The target is a bacterial DUF7662 domain-containing protein.

Target sequence: MSKYDPLREWLANAPVHSGEETLSFSQIEILLGFSLPASATHHRAWWANPSSDGYHPYAQSWLVAGWQVDTVDQSQQWVRFRRRKKTQ

Starting nanobody, numbered sequentially along the chain: QVQLVESGGGLVQPGGSLRLSCAASGFISSLNYVGWYRQAPGKQRELVARFNKYGYTNYADSVKGRFTISGDNAKNTVYLQMNSLKPEDTAVYYCNAVEIRRGSGLIVYEYWGQGTQVTVSS

This is the structural model for those sequences.
């Protein structure tokens, strides 16, 4: 159980044929019920896949749901997720 | 549309206990957040206790260890057990719920009860 579970479930419940989900930072905060840390706005590594700069439990929310960050725009404060491709 | 009805407020002495109830007209298990806010005269409304449908709970620091939020899905009712009450807990307590649905983005529905008065005085 994680305080980031609402984001994981939002992505897990995306329509099956949807390959991408774009959320503003404020929409993510509405889902989570708390504000994102300043690092989400100021440090691109906060959005990394997988965690490249240390422990980032928030990244587990989208990675466990089968998604990855595709693009982040910290100045306009949005992030686009894409489904991770299955390996055959 | 969800309707919320609070009950259980009243006058209590310092150190006493009260249990607030919030009856919901819909399934509380389908709501993203359900909880309690309070507002004392001349102050802004503040979060007291809230849980989400995944079991994560939040408490205001001023009530941790004294207040416990719980839910009964079968009765669609949320409770706030308030122990060791202090005069600074005097406020109108409001039940609150948030429902988030998927549309072209997030569609947020917010519901409030009418409030129940809690007064802690000797």
């Amino acid at each position: 159980m994680s305080k980031y579970d609402p984001l994981r479930e939002w992505l897990a419940n995306a329509p099956v044929h949807s390959g991408e989900e774009t959320l503003s930072f404020s929409q993510i905060e509405i889902l989570l019920g708390f504000s994102l840390p300043a690092s989400a706005t100021h440090h691109r590594a906060w959005w990394a896949n997988p965690s490249s700069d240390g422990y980032h439990p928030y990244a587990q929310s989208w990675l466990v749901a089968g998604w990855q960050v595709d693009t982040v725009d910290q100045s306009q404060q949005w992030v686009r997720f894409r489904r991770r491709k299955k390996t055959q | 549309q969800v309707q919320l009805v609070e009950s259980g407020g009243g006058l209590v002495q310092p150190g006493g206990s009260l249990r607030l109830s919030c009856a919901a007209s819909g399934f509380i298990s389908s709501l993203n957040y359900v909880g309690w806010y309070r507002q004392a005269p001349g102050k802004q409304r503040e979060l007291v206790a809230r849980f989400n449908k995944y079991g994560y709970t939040n408490y205001a620091d001023s009530v941790k260890g004294r207040f416990t939020i719980s839910g009964d899905n079968a009765k669609n009712t949320v409770y706030l057990q308030m122990n060791s009450l202090k005069p600074e807990d005097t406020a109108v307590y409001y039940c609150n719920a948030v429902e988030i649905r998927r549309g072209s983005g997030l569609i947020v529905y917010e519901y409030w009860g009418q409030g129940t008065q809690v007064t802690v005085s000797s």

Every structure and binding outcome here comes from prediction, and nothing has been measured.

## Round 1

We begin with I100V/R102K/G105R, all in the binder's CDR3. Ile100 rests on the target's Ile30 and Leu31, and Gly105 grazes its Trp10. Arg102 hydrogen-bonds to the Trp10 backbone, lies against Trp10, Ala14 and Pro15, and forms a salt bridge with Glu21.

Predicted binding is far weaker, with no reliable pose. Lysine keeps the charge but lacks arginine's flat guanidinium group, which may matter, though three simultaneous substitutions leave the cause open.

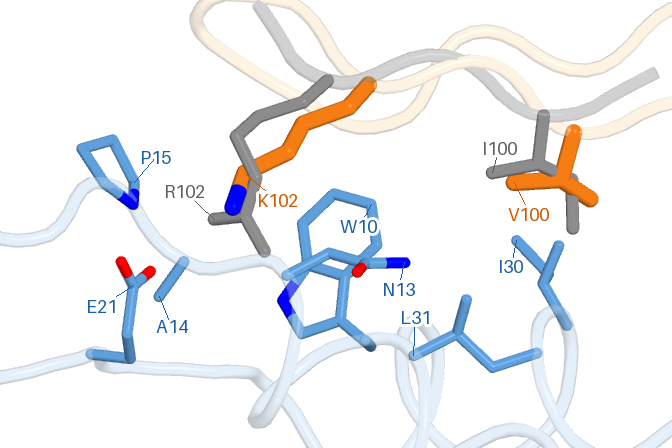
R102K and I100V near Trp10, Glu21, Ile30 and Leu31, with old side chains gray, new ones orange and target residues blue. Throughout, dashed lines are the polar contacts of just the one model drawn; the text goes by what most predictions agree on, which may be fewer bonds.

## Round 2

The starting design remains our template, the design we build on, for Y33W/R102W/G105D. In CDR1, Tyr33 hydrogen-bonds to the target backbone at Leu31, Leu32 and Gly33, while Arg102 and Gly105 sit by the target's Trp10.

This variant comes out far behind in the prediction and finds no convincing placement. Tryptophan cannot make Arg102's salt bridge, but the other substitutions could also contribute.

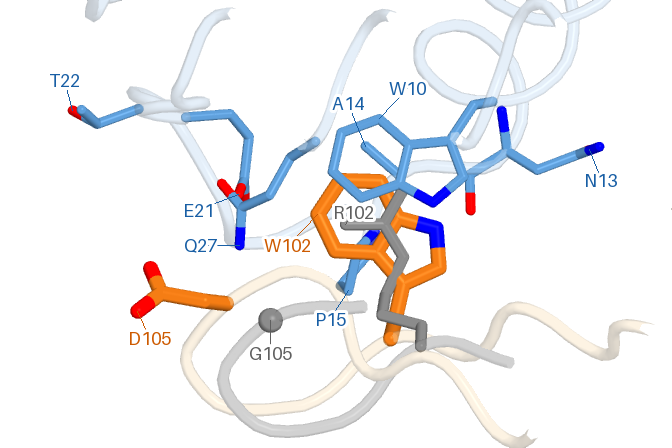
R102W and G105D beside the target's Trp10, Pro15 and Glu21.

## Round 3

Y33N alone replaces the tyrosine that bonds to the backbone where the target's helix ends, around Leu32.

Predicted binding is about the same, so the template stays. Asn33 bonds to the target's Ile30 backbone instead. The binder's Tyr56 gains contact with Phe34, and its Val108 takes over from Leu106 against Ile30. A smaller hydrogen-bond donor seems sufficient here.

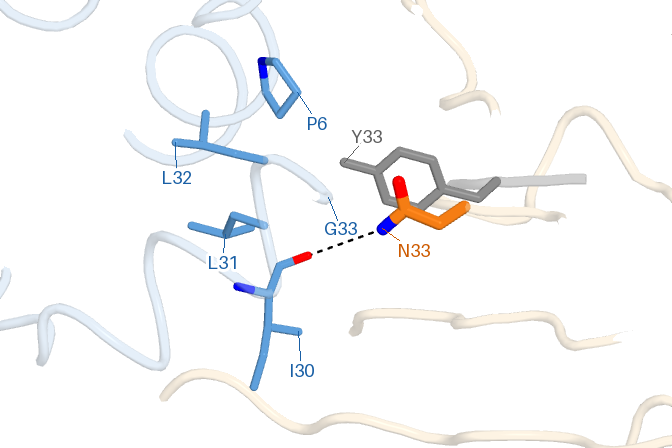
Y33N beside the target's Ile30 through Gly33.

## Round 4

R102L changes only the arginine that spans the target's Trp10, Ala14, Pro15 and Glu21.

By the model, this design is much less likely to bind, and it has no dependable pose. Here we can attribute the loss to one position. Leucine offers hydrophobic surface, but its side chain makes neither hydrogen bonds nor salt bridges, so Arg102 probably anchors the loop through its reach and polar tip.

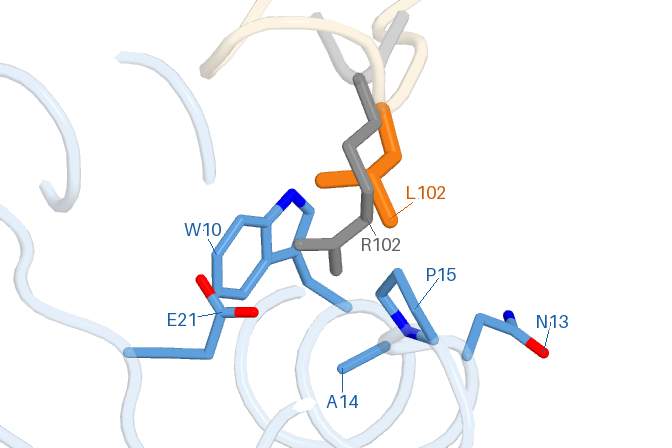
R102L with the target's Trp10, Ala14, Pro15 and Glu21.

## Round 5

Next is Y33P/Y56F/R102Q. Tyr33 bonds to the target backbone, Tyr56 in CDR2 brushes the target's Met1 and Lys3, and Arg102 pairs with its Glu21.

The prediction puts this variant far behind, without a settled pose. Glutamine is polar but uncharged, and proline cannot donate a hydrogen bond. Either could be costly.

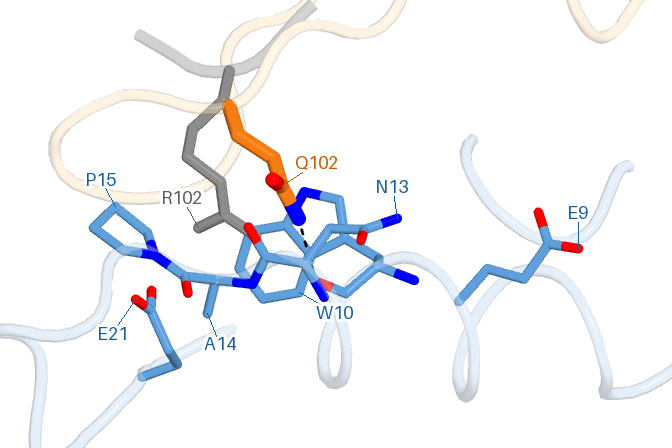
R102Q near the target's Trp10, Pro15 and Glu21.

## Round 6

I100Y/G105H/L106I alters CDR3. Ile100 touches the target's Ile30 and Leu31, Gly105 skims Trp10, and Leu106 nestles among Trp10, Gln27, Ile30 and Leu31.

Predicted binding is much weaker, and no trustworthy complex emerges even with Arg102 present. Larger or differently branched side chains may crowd this hydrophobic patch, or losing glycine may distort the loop.

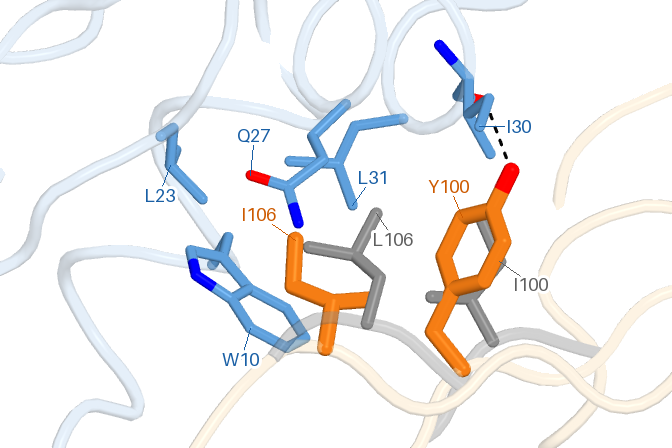
L106I and I100Y near the target's Trp10, Ile30 and Leu31.

## Round 7

Now consider R50Y/G55V/R102L. In CDR2, Arg50 bonds to the target's Gly33 backbone and Gly55 has no lasting contact. Arg102 holds its place by Trp10 and Glu21.

The design is far less likely to bind, by the model, which cannot place it with confidence. R102L does this by itself, so we learn little about the CDR2 substitutions.

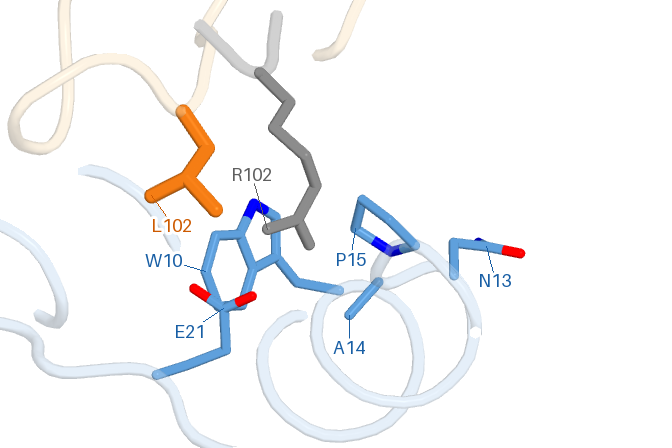
R102L beside the target's Trp10, Ala14 and Glu21.

## Round 8

Y33V/Y56L/R102L replaces the tyrosines near the target's Gly33 and Lys3, along with the arginine paired with its Glu21.

Again, predicted binding is far weaker and the pose is uncertain. Leucine at binder position 102 is probably explanation enough, and the other substitutions do not rescue it.

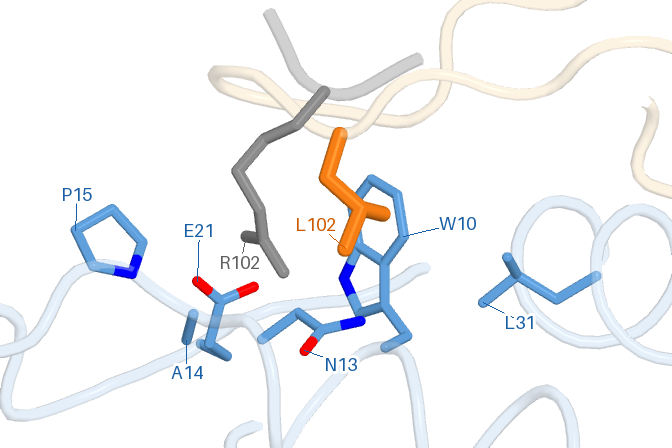
R102L, with the variant laid onto the earlier design's pose, near the target's Trp10, Pro15 and Glu21.

## Round 9

Y33E returns to the tyrosine that bonds to the target backbone from Leu31 to Gly33.

It comes out behind in the prediction. Glu33 only grazes the target's Leu32 and Gly33, and the binder's Leu106 loses contact with Ile30. The end of a helix typically exposes carbonyl oxygens. Tyrosine and asparagine can donate hydrogen bonds to these, whereas charged glutamate cannot and may be repelled.

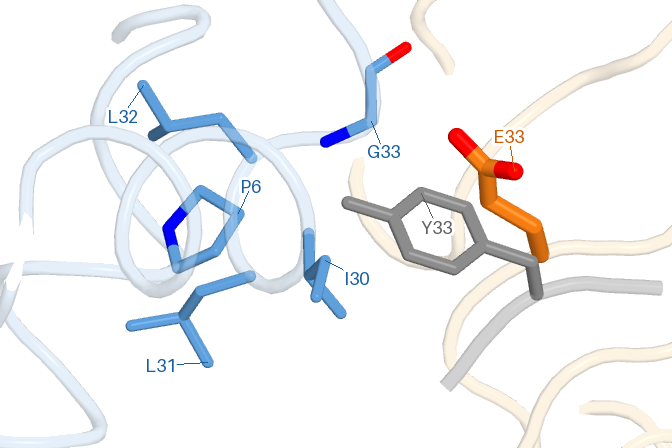
Y33E beside the target's Leu31, Leu32 and Gly33.

## Round 10

Y56L swaps out the tyrosine that lightly touches the target's Met1 and Lys3.

Predicted binding is essentially unchanged, and we keep the template. Leu56 lies against the target's Lys3, suggesting that an aromatic ring is optional here.

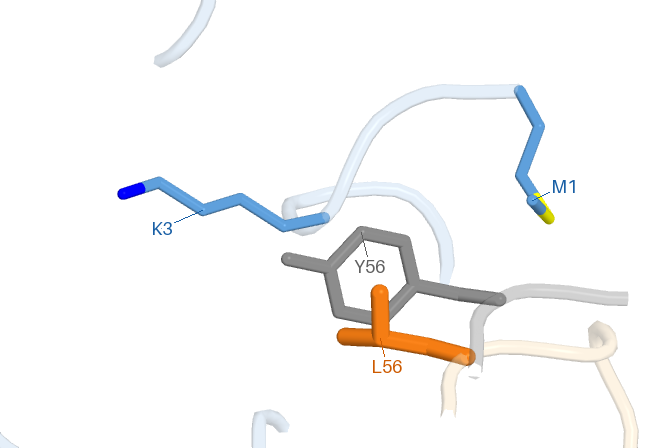
Y56L near the target's Met1 and Lys3.

## Round 11

V34M changes a CDR1 residue with no consistent target contact.

The prediction is about level with the template, which stays. Met34 makes no steady contact either, but the binder's Tyr33 shifts its backbone bonding to the target's Ile30, Arg50 leans on Gly33, and Tyr56 meets Phe34. These gains and losses may simply cancel.

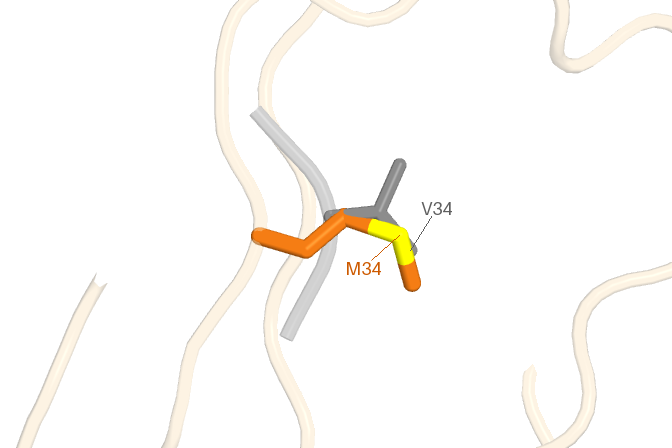
V34M, with no target residue close enough to draw.

## Round 12

In N58Y/I107S/V108I, Asn58 of CDR2 and Ile107 of CDR3 have no steady target contact, while Val108 just reaches the target's Ile30.

Predicted binding is weaker. Ile108 now sits against the target's Ile30, and the binder's Tyr33 bonds to that residue's backbone, while Leu106 loses touch with it. Tyr58 and Ser107 stay off the interface. The contacts do not clearly explain the decline.

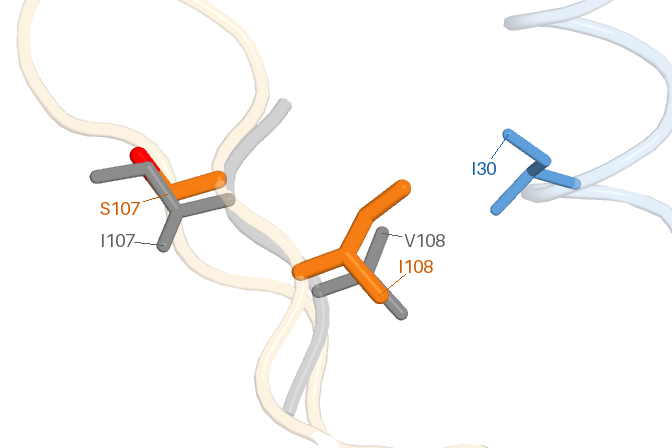
V108I and I107S with the target's Ile30.

## Round 13

Y56F/I100V/L106F changes the tyrosine near the target's Lys3, the isoleucine on its Ile30 and Leu31, and the leucine lying between those residues and Trp10.

The model finds it about equally likely to bind, so the template stands. Phe56 meets the target's Lys3, Val100 touches Trp10 and Leu31, and Phe106 keeps leucine's contacts while reaching Leu23. The binder's Tyr33 and Val108 also engage Ile30. The patch apparently accepts this hydrophobic reshuffling without rewarding it.

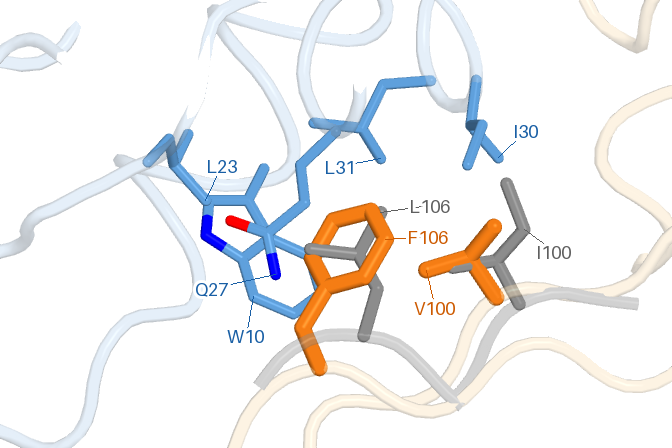
L106F and I100V among the target's Trp10, Leu23, Ile30 and Leu31.

## Round 14

We turn to Y54E/R101S/R102N. Tyr54 in CDR2 covers the target's Asp5, Pro6 and Glu9, Arg101 brushes Trp10, and Arg102 bridges to Glu21.

This design falls far behind in the prediction, with no credible pose. Losing Arg102 may suffice, and putting glutamate beside acidic target residues could add repulsion.

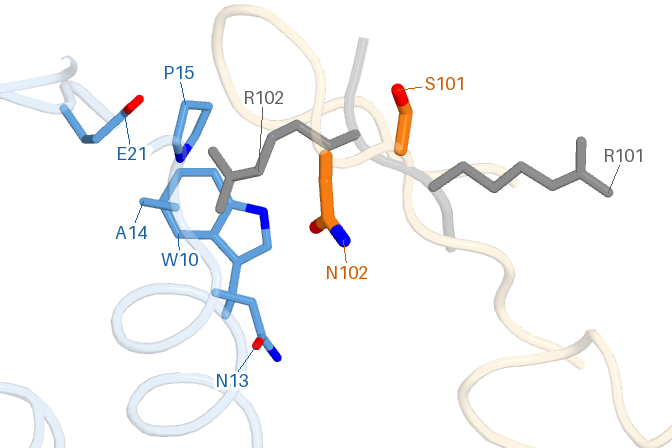
R102N and R101S near the target's Trp10, Asn13 and Glu21.

## Round 15

Y54F removes just the hydroxyl from the ring lying on the target's Asp5, Pro6 and Glu9.

Predicted binding is stronger, and this becomes the template. Phe54 touches the same residues, so the contacts alone do not explain the gain. Perhaps the ring does the useful work against proline, while the hydroxyl costs energy to strip of water.

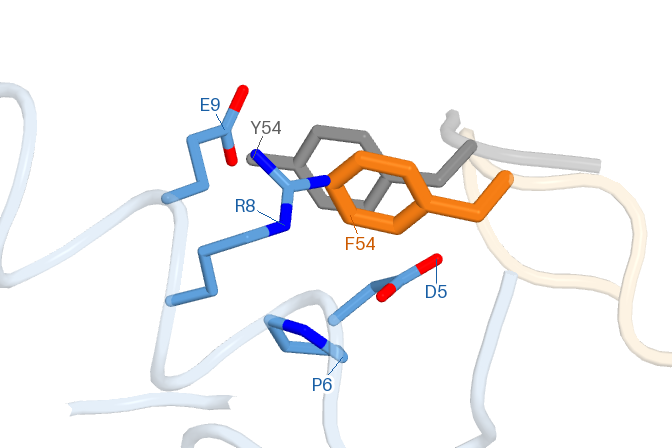
Y54F against the target's Asp5, Pro6 and Glu9.

## Round 16

Y56K is made on the Phe54 template, where Tyr56 lies along the target's Met1, Ser2 and Lys3 and hydrogen-bonds to their backbone.

By the model, the variant is less likely to bind, so Tyr56 stays. Lys56 keeps only the contact with the target's Lys3. Since uncharged leucine was tolerated on the earlier template, repulsion between the lysines may matter alongside the lost hydrogen bonds.

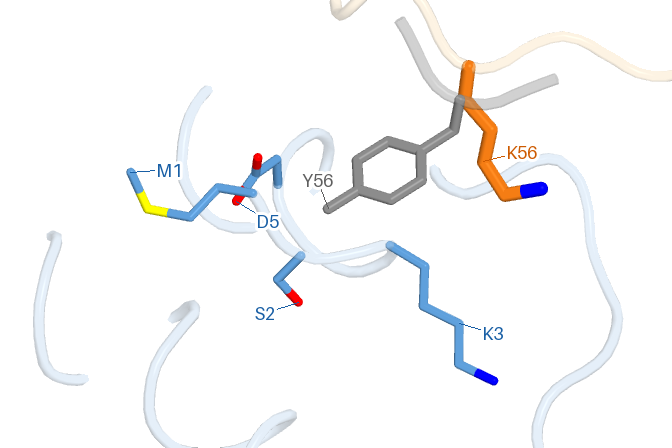
Y56K beside the target's Met1, Ser2 and Lys3.

## Round 17

Here we try N32Q/Y33N/I100V. Asn32 in CDR1 has no steady contact, Tyr33 bonds to the target backbone from Leu31 to Gly33, and Ile100 rests on Ile30 and Leu31.

The design comes out ahead in the prediction, and all three substitutions are kept. Gln32 touches the target's Leu31 and bonds to its backbone, Asn33 bonds to the Ile30 backbone, and the binder's Asn52 bonds to that of Leu32. Val100 makes only glancing contact, and Val108 replaces Leu106 against the target's Ile30. Amide side chains plausibly suit this helix end, but no substitution can take the credit alone.

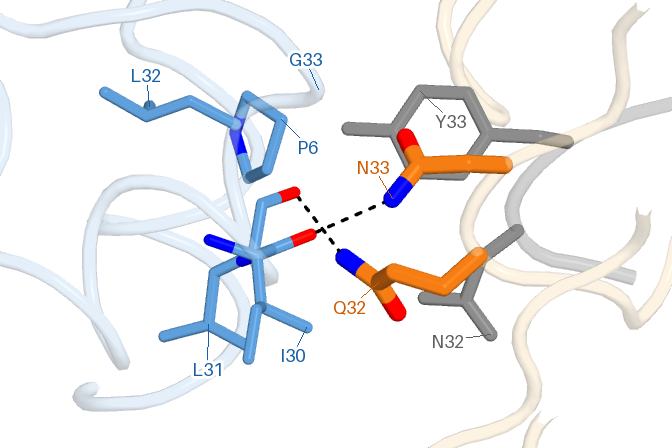
Y33N and N32Q beside the target's Ile30 through Gly33.

## What the predictions favor

The best design carries N32Q/Y33N/Y54F/I100V. Its predicted binding is much stronger than the starting design's, with moderate confidence in the modelled interface.

Final sequence: QVQLVESGGGLVQPGGSLRLSCAASGFISSLQNVGWYRQAPGKQRELVARFNKFGYTNYADSVKGRFTISGDNAKNTVYLQMNSLKPEDTAVYYCNAVEVRRGSGLIVYEYWGQGTQVTVSS

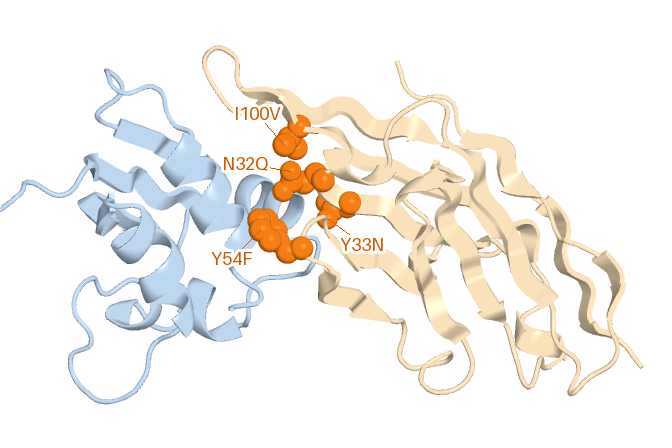
The whole complex, with the target pale blue, the binder pale orange and the side chains that differ from the start as orange spheres.

Above all, the predictions favor arginine at binder position 102, lying across the target's Trp10, Ala14 and Pro15 and pairing with Glu21. Every variant without it fares far worse, although only leucine is tested alone. Nearby, they favor hydrophobic side chains, with Leu106 on the target's Trp10, Leu23 and Leu31, and Val108 on Ile30.

The target backbone from Ile30 to Gly33 appears to want hydrogen-bond donors, supplied by the binder's Gln32, Asn33, Arg50 and Asn52. Over the target's Pro6, phenylalanine is preferred to tyrosine at position 54, while the binder's Lys53 forms a salt bridge with Glu9. An uncharged residue at position 56 suits the target's Lys3.

The predictions advise against replacing the binder's Arg102, putting glutamate at 33 or lysine at 56, and making the combined CDR3 change I100Y/G105H/L106I.